# Changing a nanobody at its interface with an M67 family peptidase

The target, an M67 family peptidase from the Terrabacteria group: MLAGGSDSLVIERIHLNDMVAHADAEYPNECCGLLSGSGLVAKRIHRMTNTEASPVLYVMDPREQIRVFDDIDQQGEDLIAIYHSHTHTEAYPSPTDVRLAYYPDSIYLIVSLSDRAAPVARAFRIVDSVISEVPVEVR

The starting nanobody, numbered sequentially along the chain: QVQLVESGGGLVQPRGSLRLSCAASGFTDNILGMSWYRQAPGKEREMVSTIIFKPVFTNYSDSVKGRFTISRDNAKNTVYLHMNSLKPEDTAVYYCNAYGRDDEPWGQGTQVTVSS

Backbone model:
């Protein structure tokens, strides 16, 4: 626990590796998914279907979202973050990402494959179109 | 089992507004979310908006984003579709659909007609 500092999104190495693998498997299309757990500590990753099959846009299937949200609730967890990949741009919210950030309470985690040999993951809050970065701690 | 009843449809002028209601009755504790769909004559039924109850998440089709708002009144087990800036192409029968653990019932629909 960091004394006097800002809270970090805490993920396990296996979660980061899974998100990168998911992003790589869907390349050149964007992938998307969810992180659930307690507080800012992720416990599970949920790969989701991107219904757009697009390199610049992701849209989660509503029925899949509902089923996964119900599972998260049944396990006594909370939704912590929504993740997606950028296939050609940096790990930073695009104007489209800001416009479609319907969950102001969620962290948005972006995995960039602009350099596929060196994937980058960064996390943000997007509230009223204002982007603020959330530190990511990998354990 | 869950039953859904839509109401609030009608005839409206372009750029006008309507509020549709979808009231749920029965074993409503099993409902996890609700959607509005619409079907215009000669077209397939299409999703308009979805609300997931926990956590609260809303989604909109591109054609209605910025003009329509979905909301829920938990005390009444009712979901609303607030439609603003209506256009003739919004003319359709609007249906609500619930996503439950056991069932995905549909309402019978309510007609919205936007005069040209």
């Amino acid at each position: 626990m960091l004394a006097g500092g800002s809270d970090s999104l805490v993920i396990e190495r296996i979660h980061l590796n899974d998100m990168v693998a998911h992003a790589d498997a869907e390349y050149p299309n964007e992938c998307c998914g969810l992180l659930s757990g307690s507080g800012l500590v992720a416990k599970r990753i949920h790969r989701m279907t991107n219904t757009e099959a697009s390199p610049v846009l992701y849209v989660m299937d509503p029925r899949e979202q509902i089923r996964v949200f119900d599972d998260i609730d049944q396990q006594g967890e909370d939704l912590i973050a929504i993740y997606h990949s950028h296939t050609h741009t940096e790990a930073y919210p695009s104007p489209t990402d800001v416009r479609l950030a319907y969950y102001p309470d969620s962290i948005y985690l972006i995995v960039s494959l602009s350099d596929r040999a060196a994937p980058v993951a960064r996390a943000f809050r997007i509230v009223d179109s204002v982007i603020s970065e959330v530190p990511v701690e990998v354990r | 089992q869950v039953q859904l009843v839509e109401s609030g449809g009608g005839l409206v002028q372009p750029r006008g507004s309507l509020r549709l209601s979808c009231a749920a009755s029965g074993f409503t504790d099993n409902i996890l979310g609700m959607s509005w769909y619409r079907q215009a004559p000669g077209k397939e039924r299409e999703m308009v908006s979805t609300i997931i109850f926990k956590p609260v998440f809303t989604n909109y089709s591109d054609s209605v984003k910025g003009r329509f708002t979905i909301s829920r009144d938990n005390a009444k087990n009712t979901v609303y579709l607030h439609m603003n800036s209506l256009k003739p192409e919004d003319t359709a029968v609007y249906y609500c659909n619930a996503y439950g653990r056991d069932d995905e019932p549909w309402g019978q629909g309510t007609q919205v007609t936007v005069s040209s």

All structures and binding effects described here were predicted by computer, not measured in a laboratory.

Round 1. Isoleucine was put in place of the nanobody's Phe57, a CDR2 residue that lay against the target's Gln65, Phe69 and Tyr103. Swapped into the starting design, the change left predicted binding about the same, and it was not kept. Ile57 lost Gln65 but still met both aromatic residues, suggesting that a ring was unnecessary here.

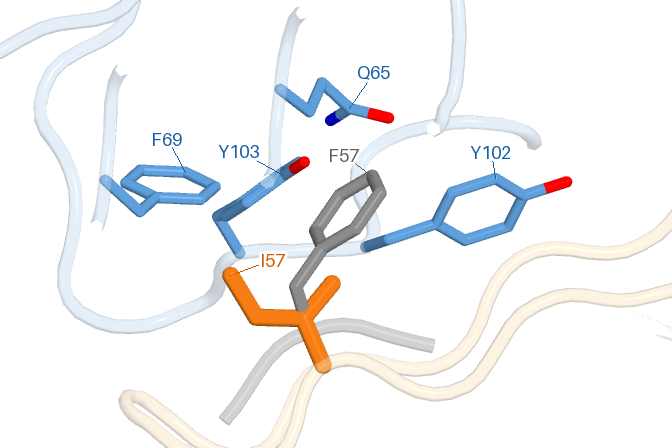
Isoleucine (new, orange) in place of Phe57 (old, gray), with the target's Gln65, Phe69 and Tyr103 in blue. Only one of the repeated predictions is pictured each time, with dashes for its possible hydrogen bonds; the description keeps to bonds found in a majority of the models.

Round 2. Isoleucine went in place of Leu32 (CDR1), valine in place of Ile52 (CDR2) and leucine in place of Glu104 (CDR3). Leu32 had touched the target's Ile66 and Asp70, Ile52 its Gln65, Ile66 and Phe69, and Glu104 had formed a salt bridge with its Arg63. The variant was predicted to bind far less strongly and was dropped. No reliable complex emerged, so lost charge pairing could not be separated from altered packing.

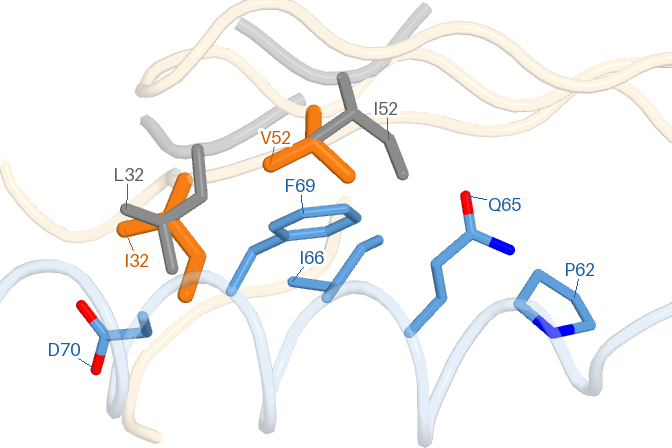
Valine at 52 and isoleucine at 32, with the target's Gln65, Ile66, Phe69 and Asp70.

Round 3. Tyrosine in place of Phe57 added a hydroxyl to the ring beside the target's Gln65, Phe69 and Tyr103. The modelled complex formed about as readily, and the starting design stayed. Tyr57 had the same partners, so the hydroxyl apparently contributed little.

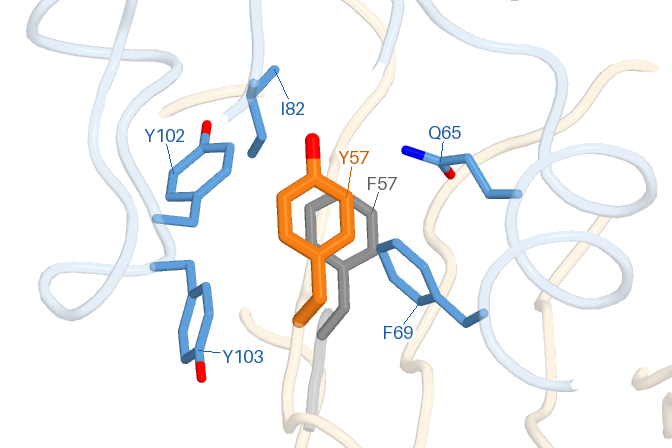
Tyrosine in place of Phe57, with the target's Gln65, Phe69 and Tyr103.

Round 4. Isoleucine in place of Phe57 returned, together with serine in place of Asn97, a CDR3 residue that grazed the target's Arg63. The pair had little effect on predicted binding and was set aside. Ile57 packed as in round 1, and Ser97 made no lasting contact, suggesting that Asn97's light touch mattered little.

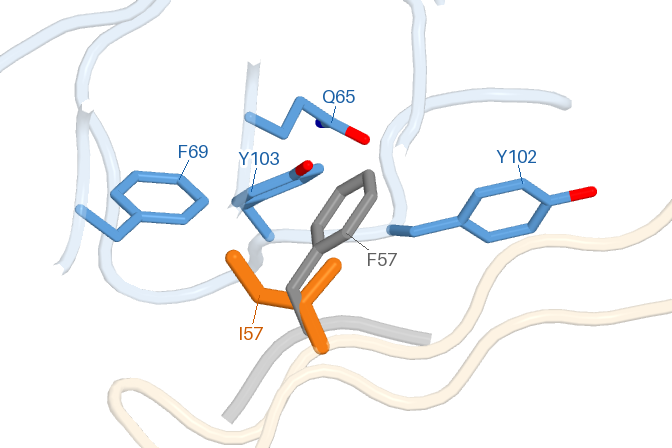
Isoleucine in place of Phe57, with the target's Phe69, Tyr102 and Tyr103.

Round 5. Leucine went in place of Phe57, and methionine in place of Asn59, a CDR2 residue that brushed the target's Tyr102. Swapped in together, they boosted predicted binding, and the variant became the best design so far. Leu57 settled against the target's Tyr102 and Tyr103, Met59 lightly touched its Pro62 and Gln65, and the nanobody's Ile52 lost Gln65. Leucine may have fitted the two tyrosine rings well, but neither change was tested alone.

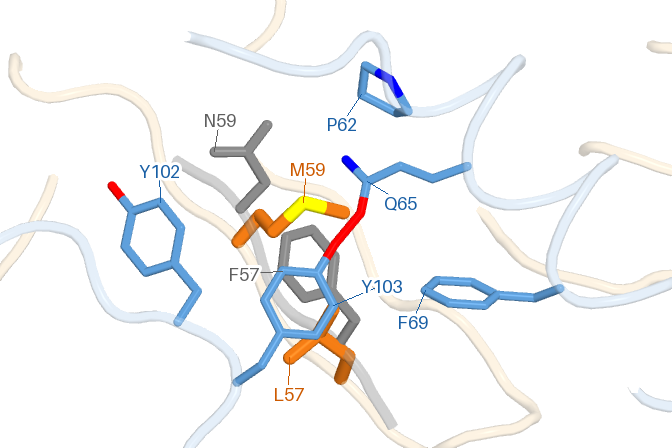
Leucine at 57 and methionine at 59, with the target's Pro62, Gln65, Tyr102 and Tyr103.

Round 6. Valine was tried in place of Asn97, at the fringe of the target's Arg63. The variant was computed to bind about as strongly as the best design so far and was not adopted. Val97 made no persistent contact, again implying a peripheral position. A new salt bridge from the nanobody's Asp62 to the target's Arg99 brought no evident benefit.

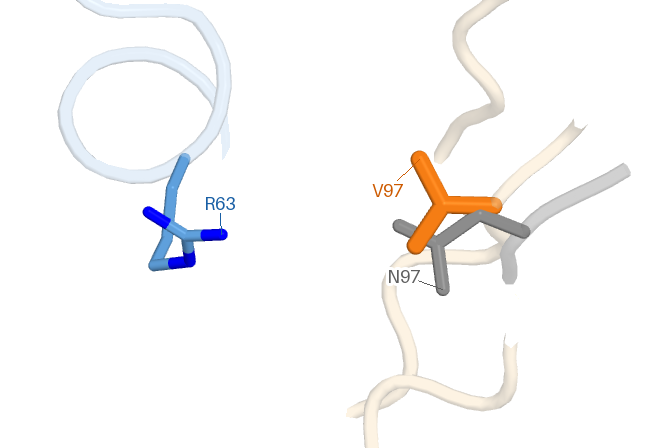
Valine in place of Asn97, with the target's Arg63.

Round 7. Phenylalanine went in place of Leu32, which rested on the target's Ile66 and Asp70, and aspartate in place of Glu104, which paired with its Arg63. The predicted complex formed far less readily, and both changes were discarded. The nanobody could not be placed with confidence. The ring may have crowded the target's helix, or the shorter acid may have fallen short of the arginine.

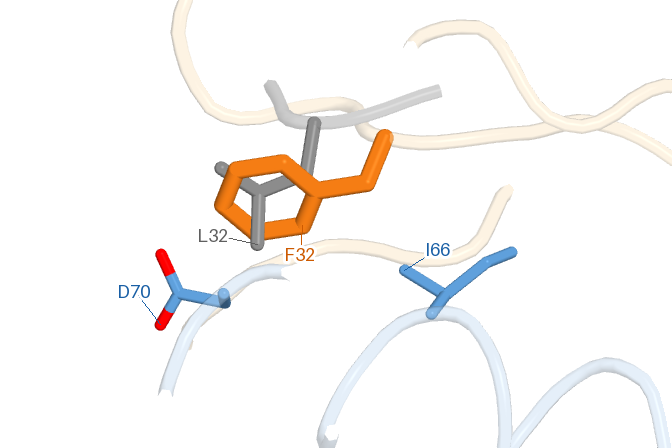
Phenylalanine in place of Leu32, with the target's Ile66 and Asp70.

Round 8. Phenylalanine in place of Tyr99 removed the hydroxyl from a CDR3 side chain lying on the target's Arg63 and Ile66. This greatly weakened predicted binding, so tyrosine stayed. Phe99 kept both partners, and the nanobody's Glu104 even gained a salt bridge to the target's Arg67. The contacts did not explain the loss.

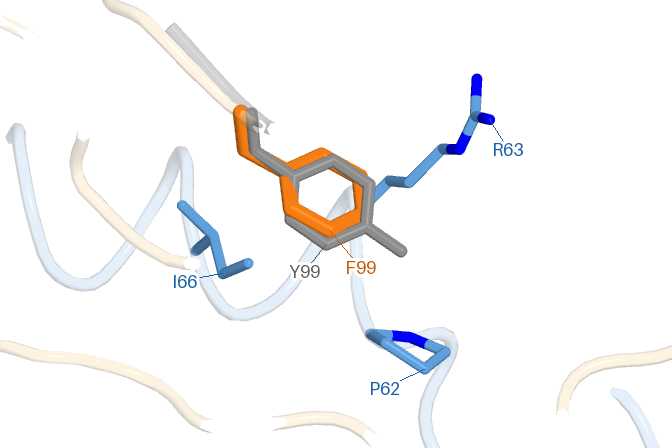
Phenylalanine in place of Tyr99, with the target's Arg63 and Ile66.

Round 9. Glutamate went in place of Gly33 (CDR1), proline in place of Leu57 and tyrosine in place of Arg101 (CDR3). Gly33 had skimmed the target's Ile66, Leu57 had met its Tyr102 and Tyr103, and Arg101 had formed a salt bridge with its Asp70. The changes severely impaired predicted binding and were rejected. With no dependable structure, possible causes included a charge beside a hydrophobic residue, a backbone strained by proline and the missing salt bridge.

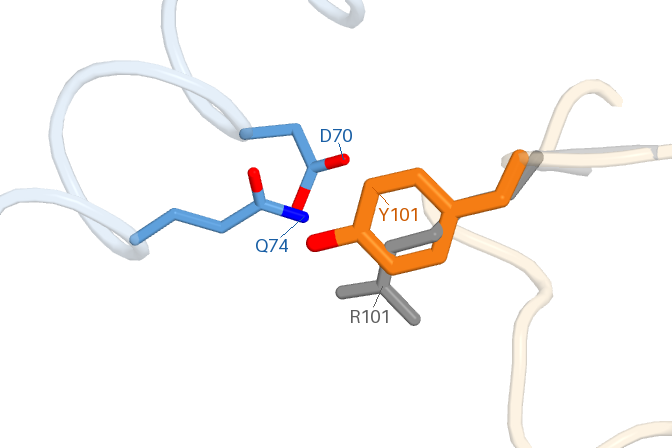
Tyrosine in place of Arg101, with the variant laid onto the earlier design's pose beside the target's Asp70 and Gln74.

Round 10. Serine went in place of Thr50, a CDR2 residue touching the target's Pro62, and lysine in place of Tyr99, which covered its Arg63 and Ile66. The variant was expected to bind much less strongly and went no further. Its position on the target was uncertain. Lysine could have been repelled by the target's Arg63 and Arg67, though serine may also have cost some packing.

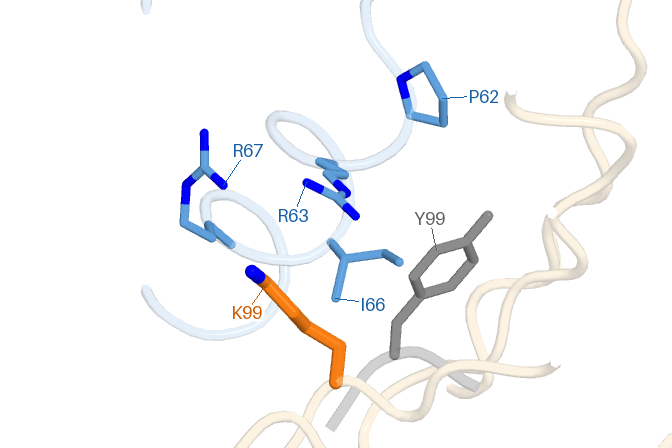
Lysine in place of Tyr99, with the target's Arg63, Ile66 and Arg67.

Round 11. Arginine was put in place of Ile52, which sat on the target's Ile66 and Phe69. The modelled complex formed far less readily, and isoleucine was retained. This one change left no credible binding arrangement, probably because a long, charged side chain suited that hydrophobic patch poorly.

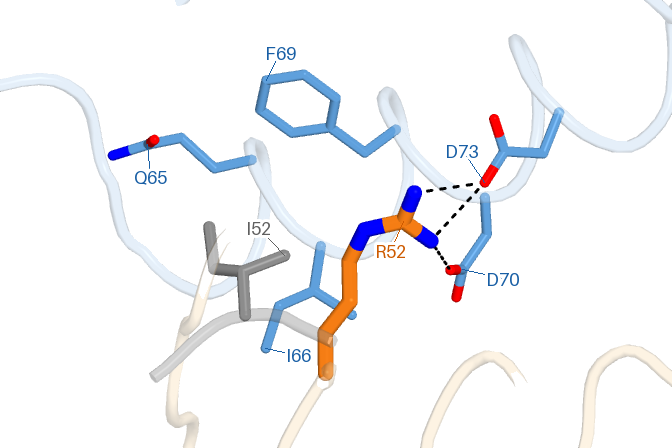
Arginine in place of Ile52, with the target's Ile66, Phe69 and Asp70.

Round 12. Valine was tried in place of Tyr99, over the target's Arg63 and Ile66. It improved predicted binding and was carried forward. Val99 held both contacts and added the target's Arg67. Elsewhere, the nanobody's Thr50, Ile52 and Asp62 reached the target's Ile66, Gln65 and Arg99, respectively. The compact side chain may have let the surfaces sit closer. Since valine also lacks a hydroxyl, that group alone could not account for round 8.

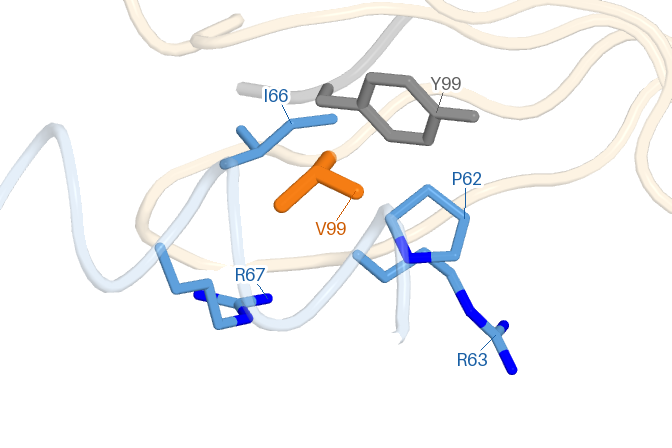
Valine in place of Tyr99, with the target's Arg63, Ile66 and Arg67.

Round 13. Leucine went in place of Gly33, methionine in place of Ile52 and serine in place of Thr58 (CDR2). Gly33 had grazed the target's Ile66, Ile52 had contacted its Gln65, Ile66 and Phe69, and Thr58 had brushed its Tyr102. The changes impaired predicted binding and were left behind. Leu33 pressed on Ile66, Met52 added the target's Pro62, and Ser58 had no stable partner. However, the nanobody's Thr50 lost Ile66 and its Leu57 lost Phe69, so the added bulk may have displaced useful packing.

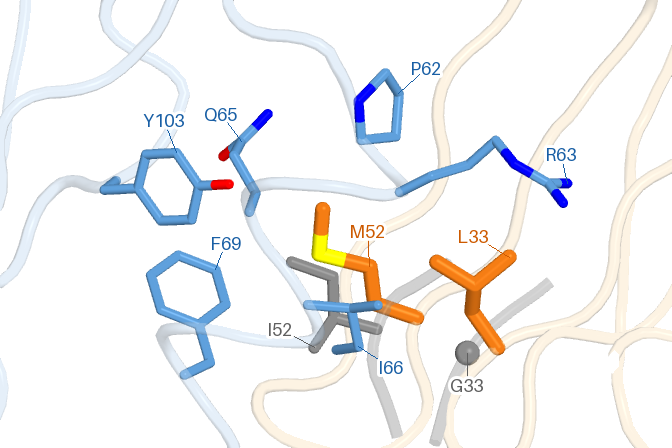
Methionine at 52 and leucine at 33, with the target's Pro62, Gln65, Ile66 and Phe69.

Round 14. Threonine went in place of Ser35 (CDR1), arginine in place of Pro55 (CDR2) and asparagine back in place of Met59. Ser35 had lightly touched the target's Pro62 and Ile66, Pro55 had leaned on its Phe69, and Met59 on its Gln65 and Tyr102. The variant was predicted to bind far more strongly and became the best design so far. Thr35 packed against Pro62, while Asn59 kept Tyr102 and hydrogen-bonded to the target's Gln65 and Tyr103. Arg55 lay along Phe69 and took over a salt bridge to the target's Asp73 from the nanobody's Lys54. Arginine's hydrocarbon stem and charged tip plausibly suited a ring beside an acid, but the credit belonged to the three changes jointly.

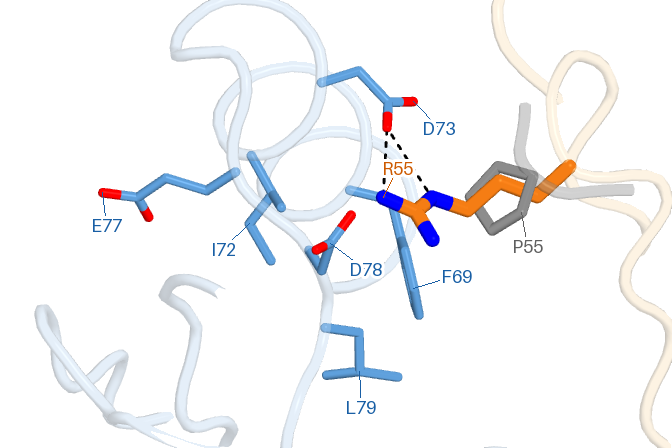
Arginine in place of Pro55, with the target's Phe69, Asp73, Glu77 and Asp78.

Round 15. Lysine went in place of Thr50, isoleucine in place of Val99 and phenylalanine in place of Arg101. Thr50 had met the target's Ile66, Val99 its Arg63, Ile66 and Arg67, and Arg101 had paired with its Asp70. The computed complex formed much less readily, and the changes were dropped. No trustworthy structure resulted. As in round 9, the charge facing Asp70 was gone, though lysine near Ile66 or extra bulk at 99 could also have been responsible.

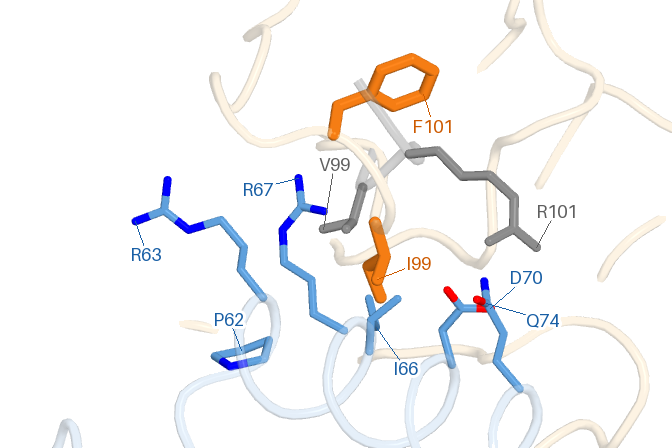
Isoleucine at 99 and phenylalanine at 101, with the variant laid onto the earlier design's pose beside the target's Arg63, Ile66, Arg67 and Asp70.

Round 16. Serine went in place of Lys54, which touched the target's Asp73, and isoleucine in place of Arg55, which met its Phe69 and paired with Asp73. Together they sharply weakened predicted binding and were not kept. Ser54 still touched Asp73 and Ile55 still met Phe69, but the salt bridge had vanished. Removing both positive charges facing that acid was the likely cause.

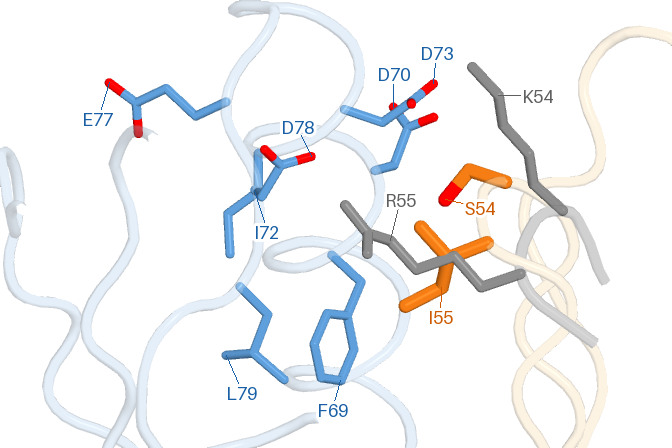
Isoleucine at 55 and serine at 54, with the target's Phe69 and Asp73.

Round 17. Isoleucine went in place of Thr35, phenylalanine in place of Ile52 and methionine in place of Arg55. The old residues had contacted the target's Pro62, its Gln65 and Phe69, and its Phe69 and Asp73, respectively. The changes heavily impaired predicted binding and were discarded. Ile35 spread onto the target's Arg63 and Ile66, Phe52 traded Gln65 for its Asp70, and Met55 only skimmed Phe69. The nanobody's Lys54 recovered its salt bridge to Asp73, but its Asn59 lost the hydrogen bond to the target's Tyr103. Either added bulk or the loss of arginine may have upset the fit.

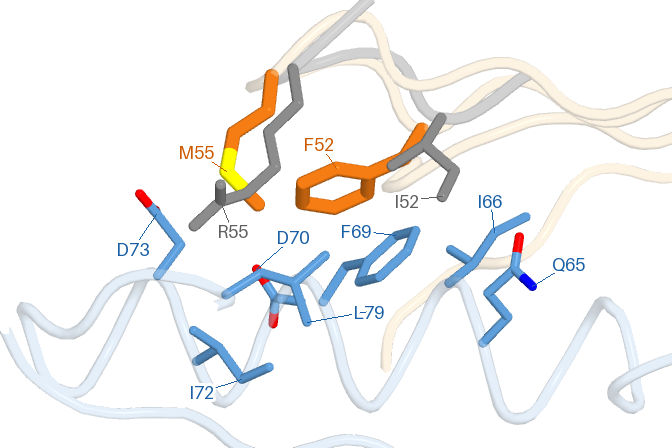
Phenylalanine at 52 and methionine at 55, with the target's Phe69, Asp70 and Asp73.

Round 18. Leucine was put in place of Ile52, against the target's Gln65 and Phe69. The variant was predicted to bind about as strongly as the best design so far, which stayed unchanged. Leu52 kept both partners, suggesting that size and hydrophobicity mattered more than exact branching.

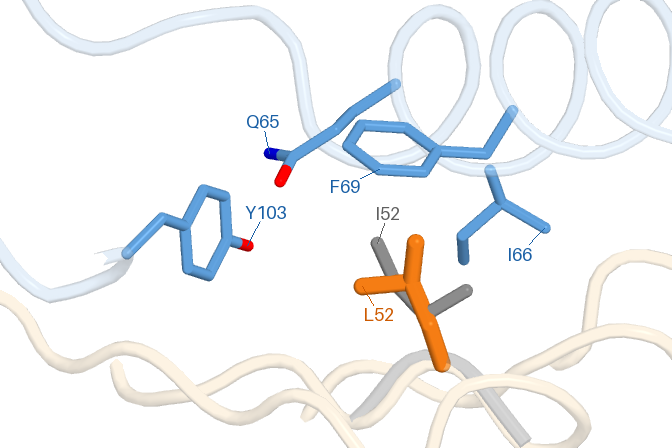
Leucine in place of Ile52, with the target's Gln65 and Phe69.

The best design overall came from round 14: QVQLVESGGGLVQPRGSLRLSCAASGFTDNILGMTWYRQAPGKEREMVSTIIFKRVLTNYSDSVKGRFTISRDNAKNTVYLHMNSLKPEDTAVYYCNAVGRDDEPWGQGTQVTVSS

It differed from the start by threonine in place of Ser35, arginine in place of Pro55, leucine in place of Phe57 and valine in place of Tyr99. Its complex was modelled with confidence, and it was predicted to bind far more strongly than the starting nanobody.

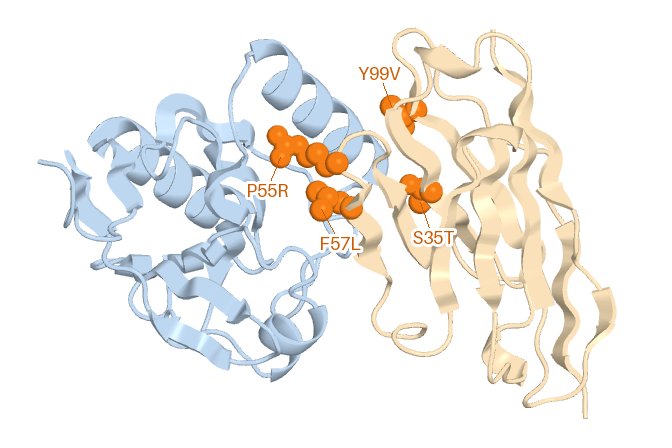
The whole final complex, with the target pale blue, the nanobody pale orange and the side chains that differ from the start as orange spheres.

The predictions favored modestly sized side chains along the target's helix from Pro62 to Phe69. On the nanobody, that meant valine at 99, isoleucine or leucine at 52, and threonine at 35 and 50. Position 57 tolerated several aliphatic and aromatic residues near the target's Tyr103, while Asn59 supplied hydrogen bonds beside it. Position 97 appeared to matter little.

Around this core, the predictions favored opposite charges. The nanobody's Arg55 faced the target's Asp73, Arg101 faced Asp70, Glu104 faced Arg63 and Arg67, and the framework's Asp62 faced Arg99. The clearest changes to avoid were arginine at 52 and phenylalanine at 99, each predicted to be very costly on its own. Replacing Arg55, Arg101 or Glu104, or enlarging Leu32 or Gly33, also looked unfavorable, though these were only tried alongside other changes.